# Reading a nanobody interface on a monooxygenase

The starting design is a 114-residue nanobody that sits against a helix and a neighboring loop of a monooxygenase from Hyphomicrobiales. All structures and binding effects here are computed predictions, not experimental findings.

Target sequence: MIAEMVMFQLPAGMSRDDVLAAAYDTVPGWQANGDLLRKHYLLDEDNRTYGFYLWRSREAAERAHGSEFRQRVRERFGCEPSISYYDALLVLDNLNGEVSEDLGGPVSAP

Starting nanobody: QVQLVESGGGLVQVGGSLRLSCVVSGSISGPYILGWYRQAPGKRREMVADIFGSGVTFYAGSVKGRFTISRDNAKKTSYLQMNNVKPEDTGVYYCRLVPKGSYWGQGTQVTVSS

Numbering is sequential along each chain and follows no antibody scheme. The binder's CDR1 lies on the helix, with P31 against target D17 and L20, and I33 against A21. In CDR2, G53 and S54 hydrogen-bond to target D18, F52 contacts M14, D18 and A22, V56 covers G13 and M14, and F58 meets P11, M14, R76 and F77. In CDR3, R96 forms a salt bridge with target D25, V98 rests on that aspartate, and P99 touches Y24.

Each trial alters the incumbent, the best design so far.

## 1. What does F58M/V98N do?

Predicted affinity is higher, and the variant becomes the incumbent. In CDR2, methionine keeps the phenylalanine's contacts with target P11, M14 and F77 but leaves R76. In CDR3, asparagine adds a hydrogen bond to target D25, which valine could only lean on. An amide suits a carboxylate, but either change could account for the gain.

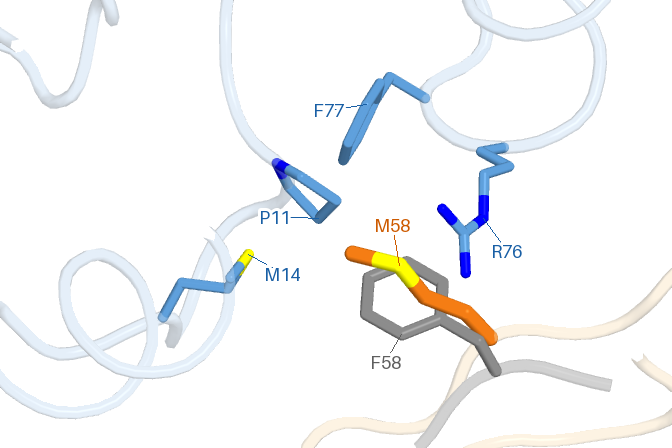
F58M beside target P11, M14, R76 and F77, with the old side chain gray, the new one orange and target residues blue. Here and below, any dashes link polar atoms that lie close in one sampled model; the text goes by what most predictions agree on, which may be fewer bonds.

## 2. How does P31A/K100R fare?

The pair is predicted to be deleterious. Binder P31 touches target D17 and A21, whereas the smaller alanine reaches only D17. Neither lysine nor arginine at 100 makes a lasting contact, so reduced coverage of the helix is the likelier cause.

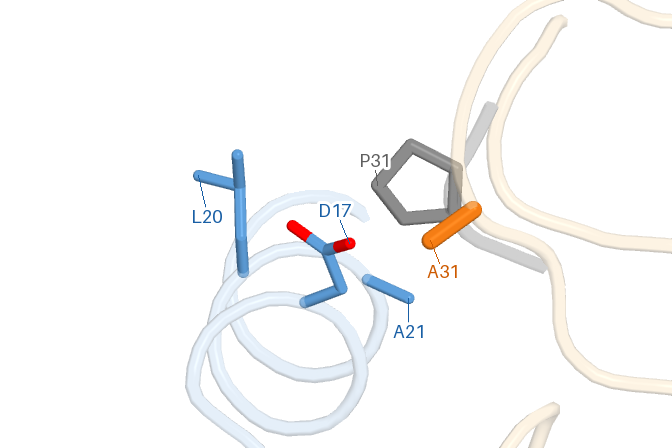
P31A with target D17, L20 and A21.

## 3. What happens with P31W/I33R?

Predicted affinity is much lower, and no reliable pose emerges. In the incumbent, these CDR1 residues fit against target D17, A21 and A22. Alanines let a partner approach closely, so a bulky indole and a long, charged arginine may not fit there.

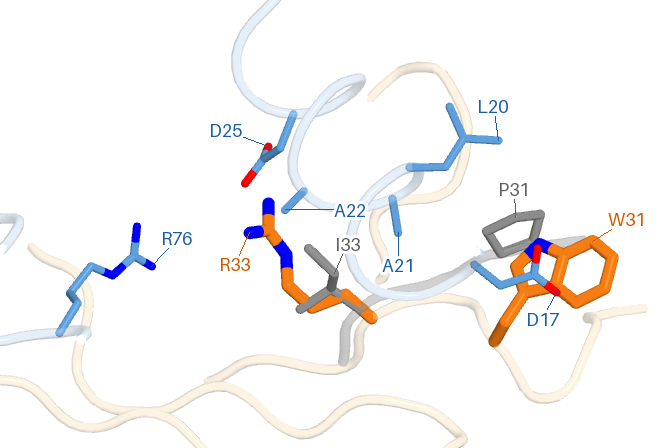
P31W/I33R laid onto the earlier pose, with target D17, L20, A21, A22, D25 and R76.

## 4. What is the effect of G30S/P99M?

These changes are predicted to be beneficial and are carried forward. Serine gives CDR1 a contact with target D17 that glycine lacked, while methionine gives up proline's contact with Y24. The new contact may outweigh the lost one, or replacing glycine and proline may reshape the loops favorably.

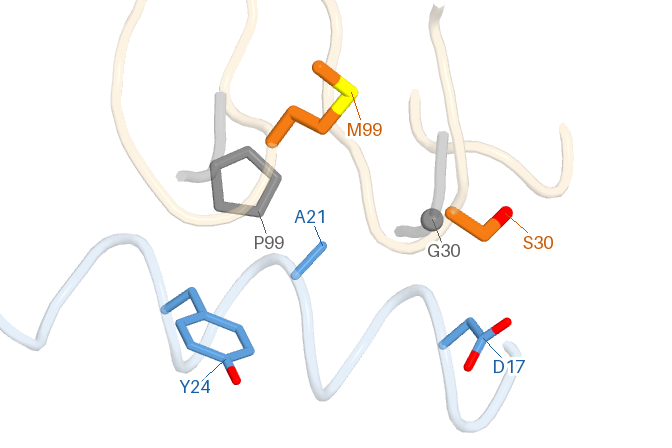
G30S/P99M near target D17, A21 and Y24.

## 5. Where does P31Y/I33Y lead?

It leads to lower predicted affinity. Binder Y31 keeps target D17, L20 and A21 but loses Y24, which proline now reaches. Y33 extends beyond A21 to A22 and hydrogen-bonds to D25. The added contacts bring no net benefit, perhaps because two aromatic rings fit the helix less comfortably than the compact originals.

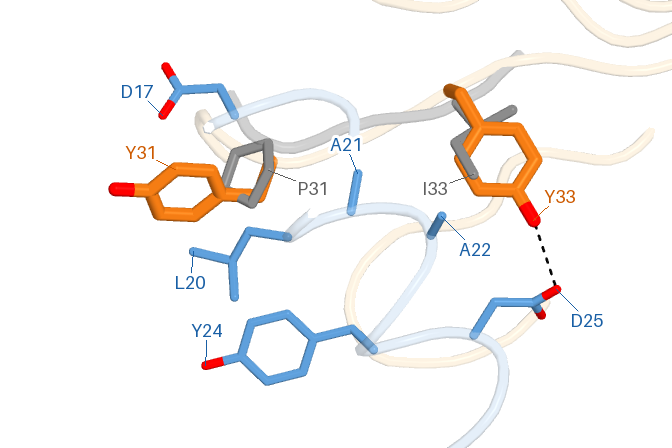
P31Y/I33Y with target D17, L20, A21, A22, Y24 and D25.

## 6. What comes of S30Y/R96H?

The combination is predicted to be deleterious. Tyrosine at 30 contacts target D17, as serine does. Histidine at 96, shorter than arginine and mostly uncharged, only grazes target D25. Losing that salt bridge is the most plausible cost.

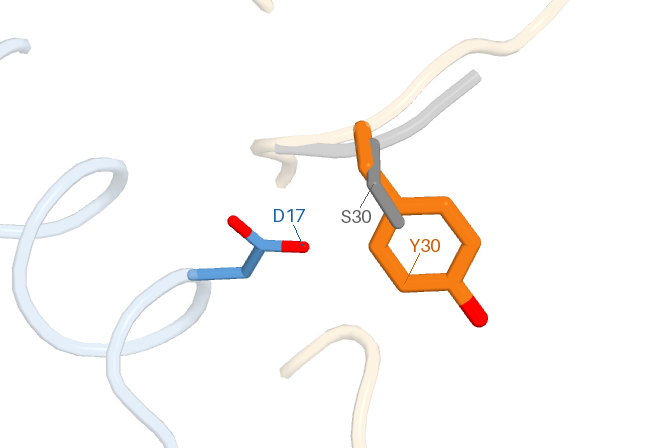
S30Y beside target D17.

## 7. How does F52M/S54N compare?

Predicted affinity is far lower, with no dependable pose. In the incumbent's CDR2, F52 lies on target M14 and D18, and S54 hydrogen-bonds to D18 through both backbone and side chain. Although the replacements remain hydrophobic and polar respectively, the site may need the flat ring, the short hydroxyl, or both.

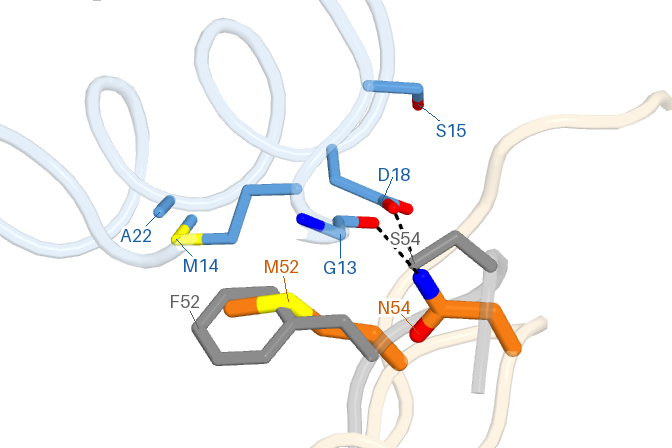
F52M/S54N with target G13, M14, S15, D18 and A22.

## 8. What follows from R96G/K100N?

The variant's predicted affinity is lower. Glycine removes the salt bridge to target D25. N100 trades lysine's contact with Y24 for backbone-involving hydrogen bonds to D25, and the backbone of binder M99 bonds there too.

Elsewhere, binder S30 gains target Y24 and I33 gains A22, while M58 loses M14 and N98 loses its hydrogen bond to D25. The rearranged interface apparently cannot make up for the missing charge pair.

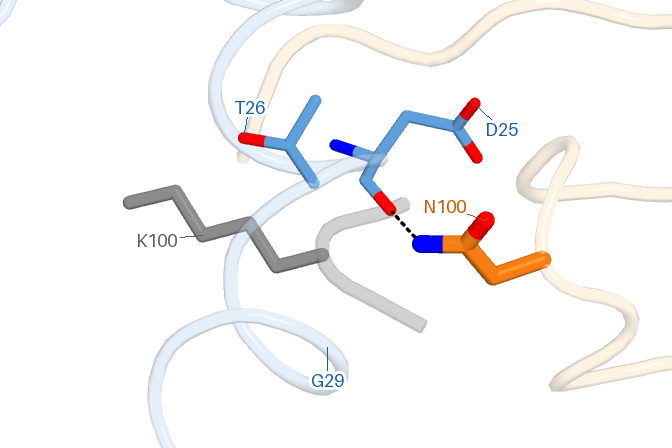
K100N, with the old binder laid onto the new pose, near target D25, T26 and G29.

## 9. What does S54E/N98R do?

It is predicted to be strongly deleterious, leaving the binder's placement uncertain. Glutamate would put a negative charge beside target D18, where serine donates hydrogen bonds. Arginine might seem suited to target D25, but it replaces a compact asparagine bonded to both D25 and the backbone of A21. Repulsion or crowding could be responsible.

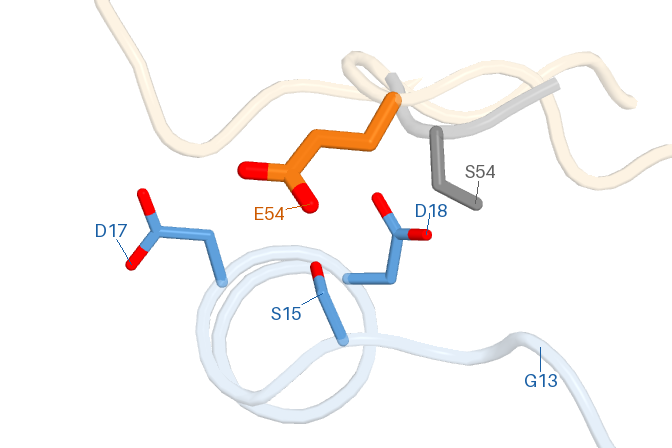
S54E with target G13, S15, D17 and D18.

## 10. What about Y32G/G53N?

Much lower affinity is predicted. Binder Y32 only brushes target A21, and glycine makes no lasting contact. N53 loses glycine's backbone hydrogen bond to D18 and scarcely reaches it.

Binder I33 and F52 pick up target A22, but P31 comes away from D17, L20 and A21. Y32 may therefore support CDR1 from within, though the change at 53 could also shift the binder.

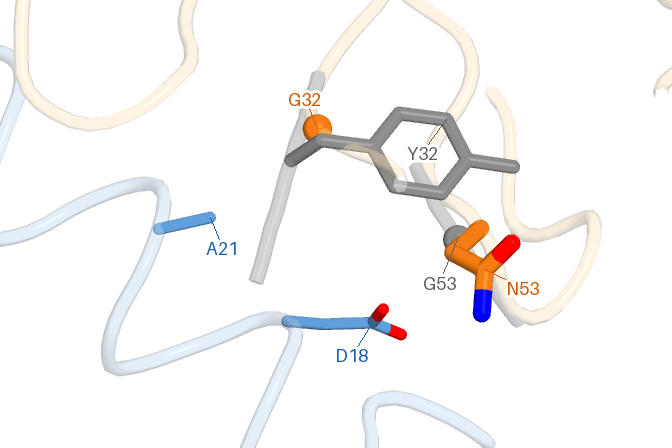
Y32G/G53N near target D18 and A21.

## 11. How does P31K/S54R turn out?

Predicted affinity is sharply lower, and the model finds no convincing pose. Positive charges look attractive beside target D17 and D18. However, they replace a proline fitted against D17, L20, A21 and Y24 and a serine hydrogen-bonded to D18. Local shape seems to matter more here than opposite charge.

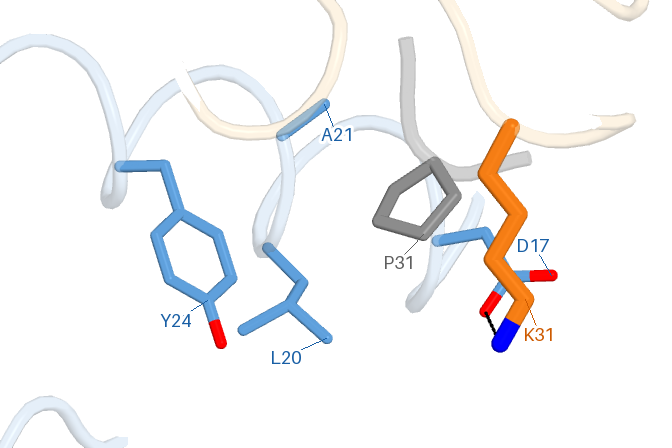
P31K with target D17, L20, A21 and Y24.

## 12. What results from F52N/V56Q?

The pair is predicted to be highly deleterious, with no trustworthy pose. Binder F52 and V56 both cover target M14, and they also touch D18 and G13 respectively. Polar amides are probably poor substitutes against methionine's greasy side chain.

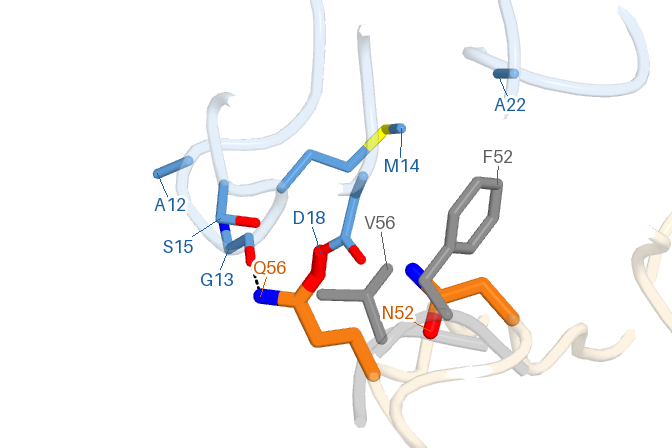
F52N/V56Q with target A12, G13, M14, S15, D18 and A22.

## 13. What happens with Y32P/F52W?

Predicted affinity is far lower, and the binder has no well-defined placement. Proline could distort CDR1 where tyrosine only skims target A21. Tryptophan stays aromatic but may be too large for phenylalanine's place against target M14 and D18.

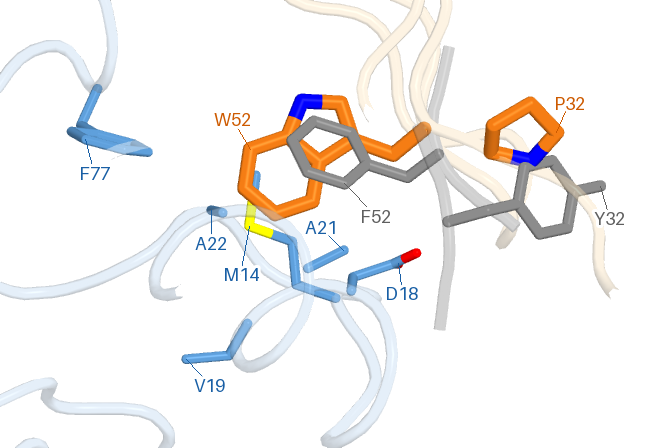
Y32P/F52W with target M14, D18, V19, A21, A22 and F77.

## 14. How does S30D/N98V/K100R fare?

Predicted affinity is higher, making this the incumbent. D30 keeps serine's contact with target D17, despite bringing like charges together. Restoring valine at 98 exchanges hydrogen bonds to target A21 and D25 for simple packing on D25. R100 rests on target Y24, as lysine did.

Arginine's flat, charged group may suit that aromatic ring, and its presence here supports blaming P31A in trial 2. Still, the contacts do not explain the gain, and no single change can be credited.

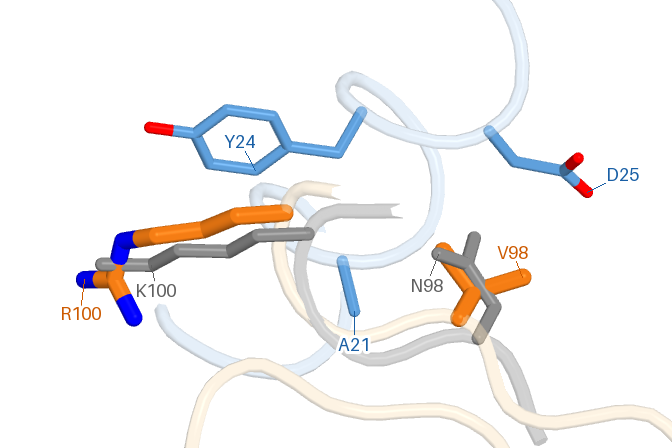
N98V/K100R with target A21, Y24 and D25.

## 15. What is the effect of F52W/V98P?

It is predicted to be severely deleterious, and no reliable pose is found. Proline may bend CDR3 where valine meets target D25. Tryptophan again replaces the phenylalanine on target M14 and D18. A similar result with a different partner change casts suspicion on F52W, without isolating it.

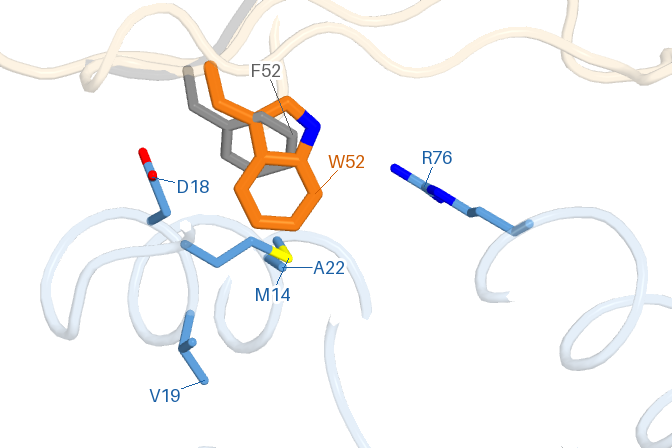
F52W with target M14, D18, V19, A22 and R76.

## 16. What does D30L/G53S do?

These changes are predicted to be neutral, so the incumbent stays. Leucine keeps the contact with target D17 and removes the like-charge pairing. S53 hydrogen-bonds to target D18 through backbone and side chain, where glycine now makes only a glancing contact. Both look favorable, and the contacts leave the lack of gain unexplained.

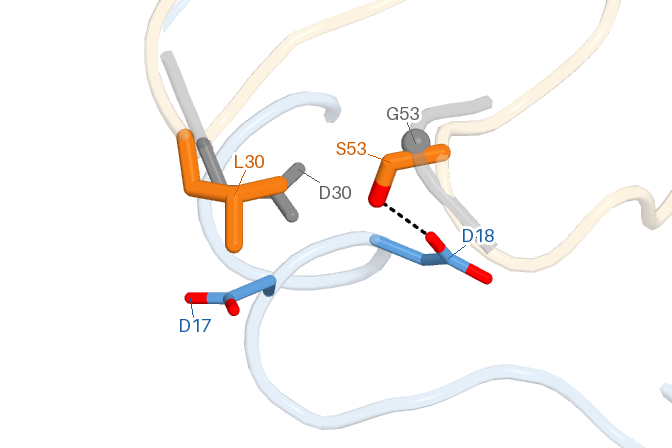
D30L/G53S beside target D17 and D18.

## The best design and what the target favors

The best design comes from trial 14 and differs from the start by G30D/F58M/P99M/K100R. Its predicted affinity is much higher than the starting design's, and its interface is modelled with confidence.

Final nanobody: QVQLVESGGGLVQVGGSLRLSCVVSGSISDPYILGWYRQAPGKRREMVADIFGSGVTMYAGSVKGRFTISRDNAKKTSYLQMNNVKPEDTGVYYCRLVMRGSYWGQGTQVTVSS

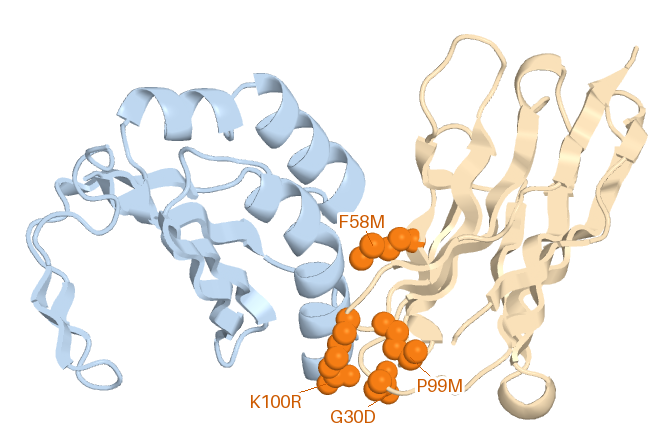
The final complex, with the target pale blue, the binder pale orange and side chains that differ from the start as orange spheres.

The predictions favor hydrophobic cover for target M14, supplied by binder F52, V56 and M58, with M58 also reaching P11, R76 and F77. Along the helix they favor compact, nonpolar residues: P31 against target D17, L20, A21 and Y24, and I33 against A21. Binder Y32 seems worth keeping, possibly as loop support.

The favored polar contacts are a small hydroxyl at binder 54 for target D18 and arginine at 96 for D25. The final model also pairs binder D50 with target R76 in an untested salt bridge. Positions 30, 98 and 100 appear more flexible: higher predicted affinity comes with serine or aspartate at 30, asparagine or valine at 98, and lysine or arginine at 100.

The predictions argue against bulk or charge at 31 and 33, shrinking P31, replacing F52 or S54, and removing the charge at 96. Because every trial combines changes, these preferences are inferences. Together they favor preserving a close fit over simply adding hydrogen bonds or opposite charges.